# Fitting a nanobody to a helical face of ribosomal protein S9

How does a protein grip a helix whose greasy side chains lie among polar and charged ones? It has to cover the hydrocarbon without stranding the polar groups away from water. That was the problem posed by our target, 30S ribosomal protein S9 from Methylobacterium.

Target sequence: MRNRSFAVRKARKGWGVYCARTGEPVRVNGREQTGLPRETAAELATSLKILAYIQAEFDQRRASNPHTLH

Starting nanobody: QVQLVESGGGLVQAGGSLRLSCAASGFTISRLIVGWYRQAPGKQRELVAAINRFSVAVYADFVKGRFTISRGNAKNTVYLQMNSLSVEDTAVYYCATWDNPNSILRDPDYWGQGTQVTVSS

A model of the two together, with the target as the first chain:
Amino acid sequence: MRNRSFAVRKARKGWGVYCARTGEPVRVNGREQTGLPRETAAELATSLKILAYIQAEFDQRRASNPHTLH
Amino acid sequence: QVQLVESGGGLVQAGGSLRLSCAASGFTISRLIVGWYRQAPGKQRELVAAINRFSVAVYADFVKGRFTISRGNAKNTVYLQMNSLSVEDTAVYYCATWDNPNSILRDPDYWGQGTQVTVSS
């Protein structure tokens, strides 16, 4: 999930979470995340950003220490 | 008041499988991000996998599709299914969680005691 940002957008039926880069709805277990209550869409977007941050932190630690730090 | 307890570790031959469990007591983890970490002797603790409240997961690159993190049906248990194990996977495995979904800039707030996984050749 590194280098992704997510947008919460209102649609005709509820709210959706979209990949900002592609404009496509985010999928969870193959299901597009549209038609959601507003708070659910916001929580999902926040949680995806947090997961992307955890992944990026791990990648940064590996890049800066290609060998084990001791 | 809060406790995470890992189980399911043990001795397994290379190529084998283990399923680790992490059960929370004294609090609910179904709305929290939960991570699995591991630490081999003389090495730093490293992230293996993390899962959010919506069951979306991230994995360390060394996992290479071999491990799967998941939540139990009751959502107060998290699992790590480990397949195709090698000697390099030998470590103590910890589950851990952040108590604030907006405060992940630091290490997890709660840690289990760990469960030993030993992979023999």

The structures, and every gain, loss or neutral effect described here, were computational estimates rather than measurements. Residues are numbered sequentially along each chain, without an antibody scheme.

Initially, the binder's CDR2 loop lay along the target helix from Glu43 to Gln55, CDR1 and CDR3 met target Ile54, and the framework covered target Phe58. Each candidate was made from the best design so far, which I will call the reference.

## 1. A57L

Modeling suggested that, upon A57L in CDR2, the binder lost affinity. Its alanine had only grazed target Leu51, and the leucine variant could not be placed reliably. Perhaps the extra bulk disturbed the loop. Alanine stayed.

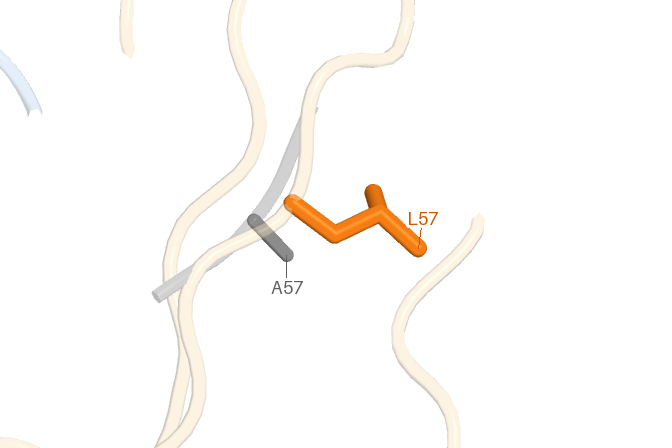
A57L, with the old side chain gray and the new one orange; target residues, blue in other close-ups, are too distant to appear. The close-ups each come from a single predicted structure, whose polar contacts are dashed; the text counts only contacts that most of the models share.

## 2. Y59R

The CDR2 variant Y59R was predicted to bind about as strongly as the reference. Tyrosine had brushed target Gln55, while arginine brushed both Gln55 and Phe58. Elsewhere, binder Arg31 gained a salt bridge to target Glu43, without evident benefit. The mutation was dropped.

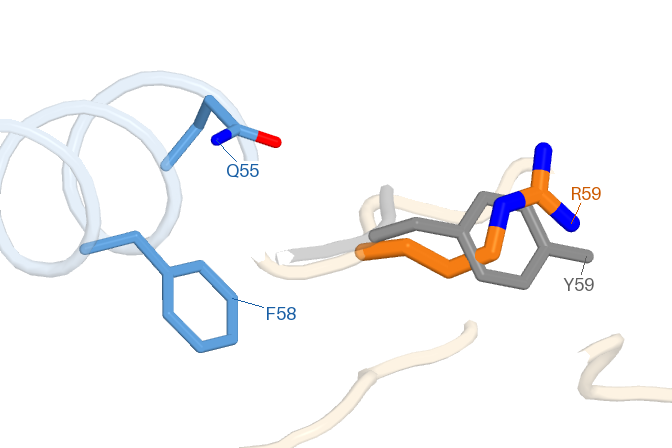
Y59R beside target Gln55 and Phe58.

## 3. N52L

The N52L variant showed poorer predicted binding. This CDR2 asparagine had hydrogen-bonded to target Ser47 and rested against Leu51. Leucine is similar in size, but its side chain cannot make that bond, a plausible cause, although no dependable pose emerged. Asparagine remained.

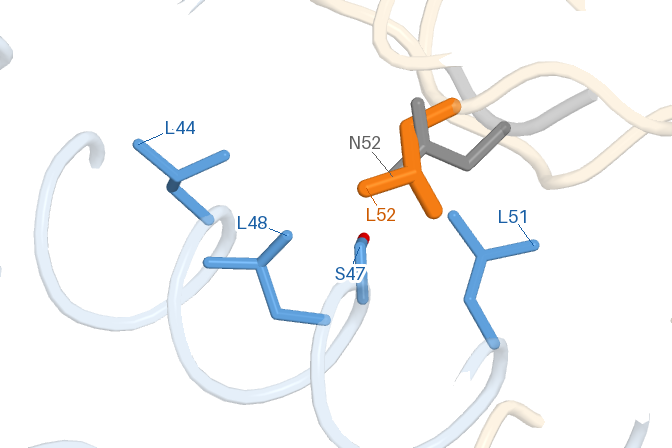
N52L with target Leu44, Ser47, Leu48 and Leu51.

## 4. F54D

Upon F54D, the modeled binder lost affinity. Its CDR2 phenylalanine had lain across target Glu43, Leu44 and Ser47; with aspartate, the arrangement was uncertain. Replacing a broad ring with a negative charge near a glutamate probably sacrificed packing and added repulsion. The reference stood.

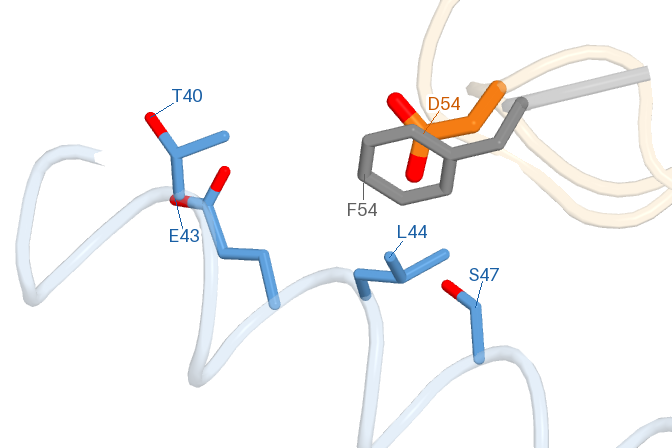
F54D with target Thr40, Glu43, Leu44 and Ser47.

## 5. V58Y

When V58Y was assessed, computed binding was weaker than the reference's. This CDR2 valine had nestled against target Leu51 and Gln55. The variant had no trustworthy pose, so we can only infer that tyrosine was too bulky. Valine was retained.

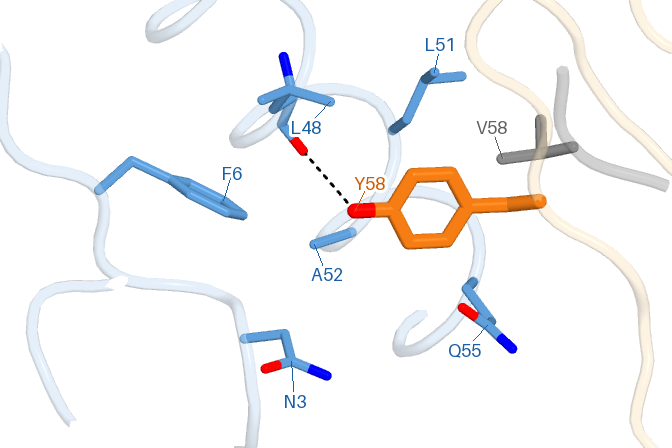
V58Y among target residues including Leu48, Leu51, Ala52 and Gln55.

## 6. N52F

The N52F variant showed poorer modeled binding and was discarded. Its placement was unresolved, but notice what phenylalanine shares with leucine: neither can replace this CDR2 asparagine's hydrogen bond to target Ser47. Extra hydrophobic surface apparently did not compensate.

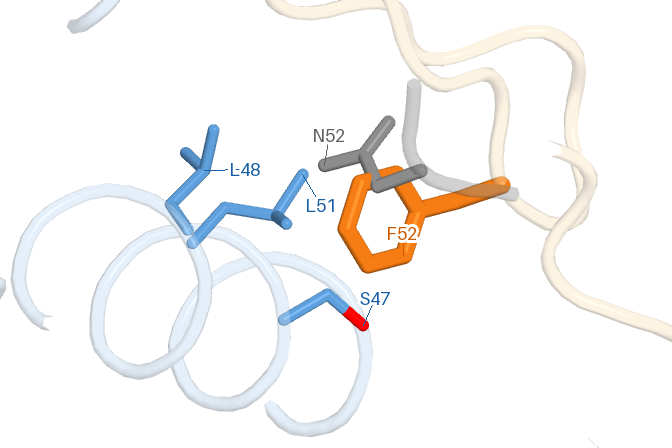
N52F near target Ser47, Leu48 and Leu51.

## 7. N102F

Modeling suggested that the binder roughly retained its affinity upon N102F in CDR3. Asparagine had skimmed target Thr46 and Ile50, whereas phenylalanine settled against Thr46. Meanwhile, binder Ile33 lost contact with target Leu51, possibly cancelling any benefit. The reference was unchanged.

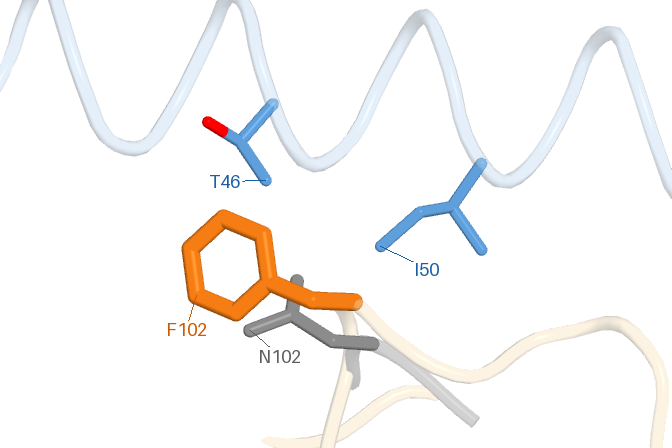
N102F beside target Thr46 and Ile50.

## 8. F54W

For F54W, the prediction was stronger binding than the reference. Tryptophan met the same target residues as the CDR2 phenylalanine: Glu43, Leu44 and Ser47. So why the gain? Its larger ring system may have covered that patch more completely. This candidate became the reference.

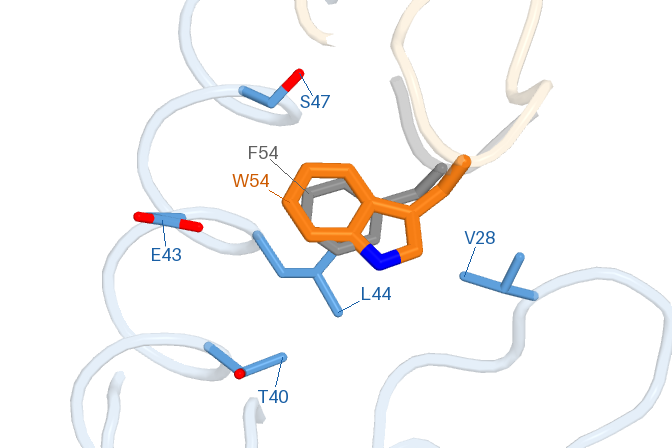
F54W with target Val28, Thr40, Glu43, Leu44 and Ser47.

## 9. W54Y

The W54Y variant showed poorer computed binding. Where tryptophan had covered target Glu43, Leu44 and Ser47, tyrosine yielded no reliable arrangement. Aromatic character alone seemed insufficient; the series at this position suggested a preference for broad, largely nonpolar surface. Tryptophan stayed.

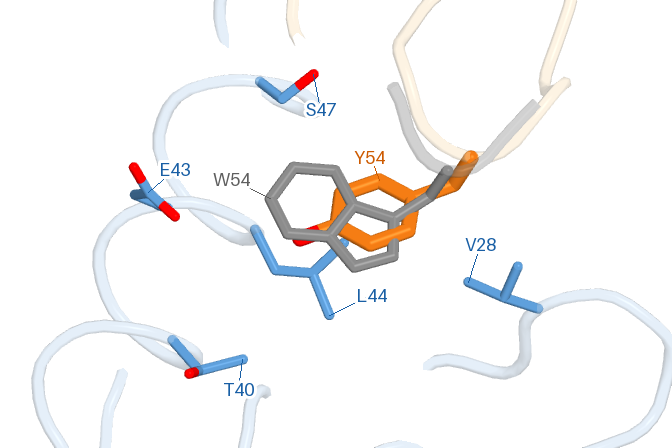
W54Y with target Val28, Thr40, Glu43, Leu44 and Ser47.

## 10. A50F

Upon A50F in CDR2, the binder was predicted to lose affinity. Alanine had lightly touched target Leu51 and Ile54, but light contact need not mean spare room. The ring may have crowded the interface, though the variant's geometry remained uncertain. Alanine was kept.

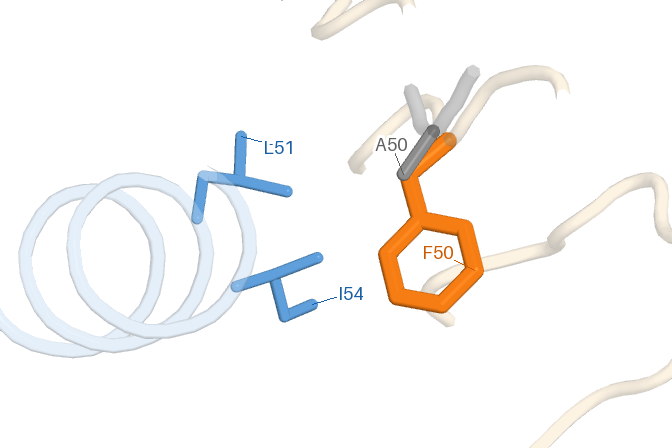
A50F beside target Leu51 and Ile54.

## 11. V58W

Assessed against the reference, V58W was predicted to bind far less strongly and was set aside. Valine's fit against target Leu51 and Gln55 gave way to a complex that could not be modeled confidently. As with tyrosine, a large ring probably obstructed CDR2's approach to the helix.

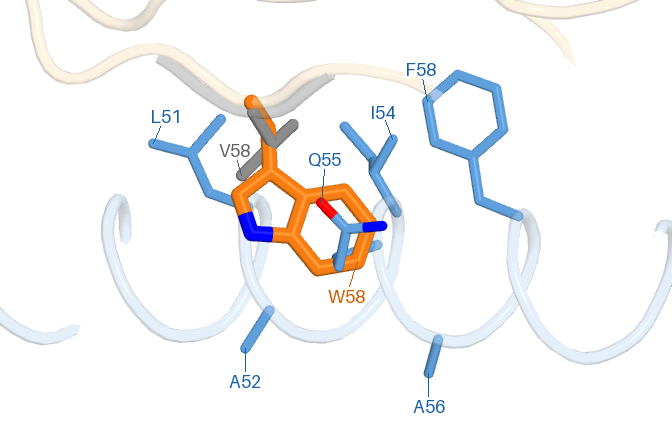
V58W laid onto the earlier design's pose, with target residues including Leu51, Ile54, Gln55 and Phe58.

## 12. Y59W

The Y59W variant showed essentially unchanged predicted binding. In both reference and candidate, this CDR2 residue hydrogen-bonded to target Gln55 through its backbone. Together with the arginine result, that suggested the side chain mattered little. Tyrosine remained.

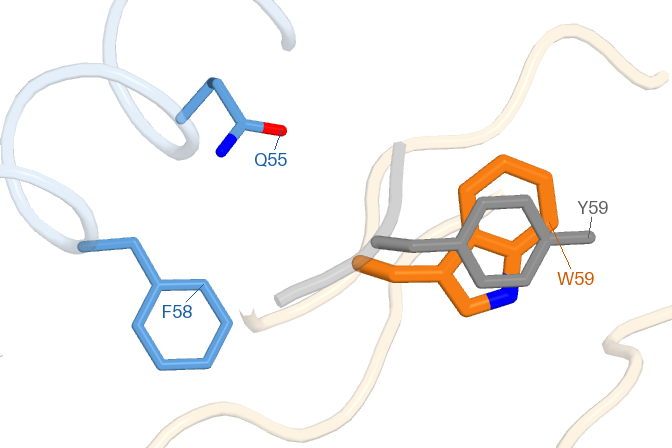
Y59W beside target Gln55 and Phe58.

## 13. V58L

Modeling indicated that V58L cost the binder affinity, and it left the pose in doubt. Leucine adds just one carbon and moves the branch outward, yet it too failed to replace valine against target Leu51 and Gln55. All three replacements pointed toward a tight space, and valine stayed.

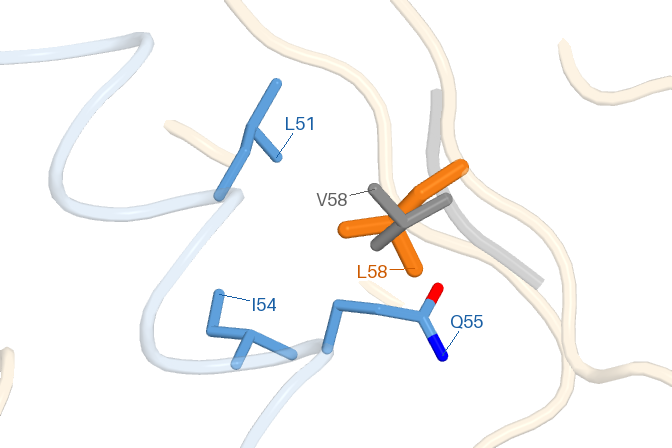
V58L with target Leu51, Ile54 and Gln55.

## 14. I104G

The CDR3 variant I104G was computed to bind more strongly than the reference. Isoleucine had leaned on target Ile50 and Tyr53, whereas glycine scarcely reached Ile50 and Ile54. Those contacts did not explain the gain, though glycine may have let the loop relax. The mutation was carried forward alongside F54W.

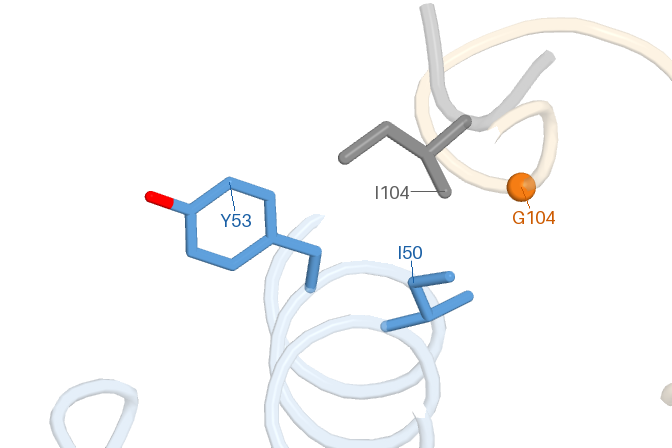
I104G beside target Ile50 and Tyr53.

## 15. D107N

The D107N variant showed poorer predicted binding. This CDR3 aspartate had formed a salt bridge with target Arg61 in the starting design, but it had no persistent target contact in the reference, and neither did asparagine. Direct contacts therefore offered no explanation; the charge may have acted at longer range. Aspartate was retained.

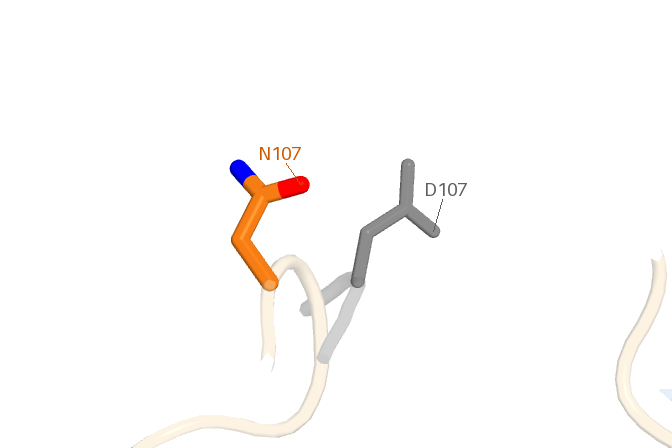
D107N, with no target residue near enough to be drawn.

## 16. W98G

Modeling suggested that, upon W98G in CDR3, the binder gained a great deal of affinity. Tryptophan had pressed against target Ile54, while glycine made no lasting contact. Around it, however, the interface shifted. Binder Ile33, Pro101 and Asn102 gained contacts with target Ser47, Glu43 and Thr46, respectively. Binder Trp54 let go of target Ser47, and target Gln55 lost both its packing with binder Val58 and its hydrogen bond to binder Tyr59. Removing the bulky ring may have allowed a better overall seating. The mutation was kept.

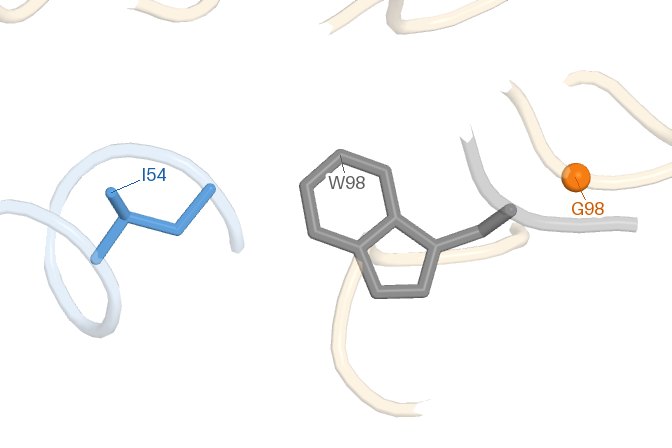
W98G beside target Ile54.

## The resulting design and what this target favored

The best design combined F54W, I104G and W98G. It was predicted to bind far better than the starting nanobody, with a confidently modeled interface.

Final sequence: QVQLVESGGGLVQAGGSLRLSCAASGFTISRLIVGWYRQAPGKQRELVAAINRWSVAVYADFVKGRFTISRGNAKNTVYLQMNSLSVEDTAVYYCATGDNPNSGLRDPDYWGQGTQVTVSS

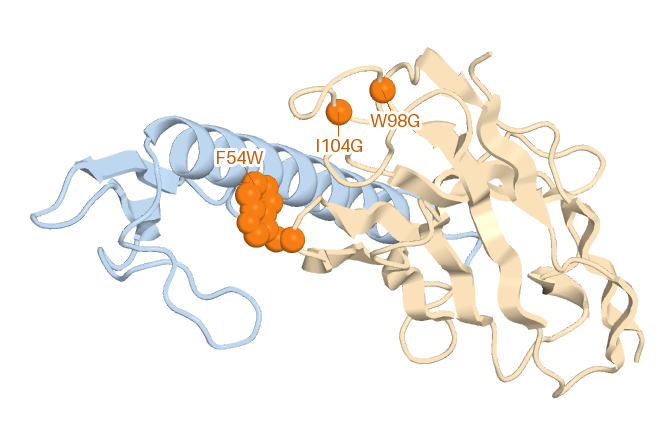
The final complex, with the target pale blue, the binder pale orange and the side chains that differ from the start as orange spheres.

So what should you take away? The predictions favored an interface built around CDR2: a broad tryptophan at binder position 54 over target Glu43 and Leu44, an asparagine at 52 to hydrogen-bond with target Ser47, and a compact valine at 58 against target Leu51, Ile54 and Phe58.

Other contacts surrounded these, although no mutation tested them. Binder Val56 met target Val28, Leu48 and Leu51, while binder Ile33 and Leu105 covered target Ile50 and Ile54, respectively. The binder's framework Leu47 and Ala60 lay against target Phe58, and its Arg31 and Arg53 formed salt bridges with target Glu43.

In CDR3, the predictions favored glycine over the original bulky residues at 98 and 104, and aspartate over asparagine at 107. They were indifferent to the mutations tried at binder positions 59 and 102. They argued against enlarging binder positions 50, 57 or 58, putting hydrophobic residues at 52, or using aspartate or tyrosine at 54. On this helix, added bulk paid off in the models only over the patch around target Leu44.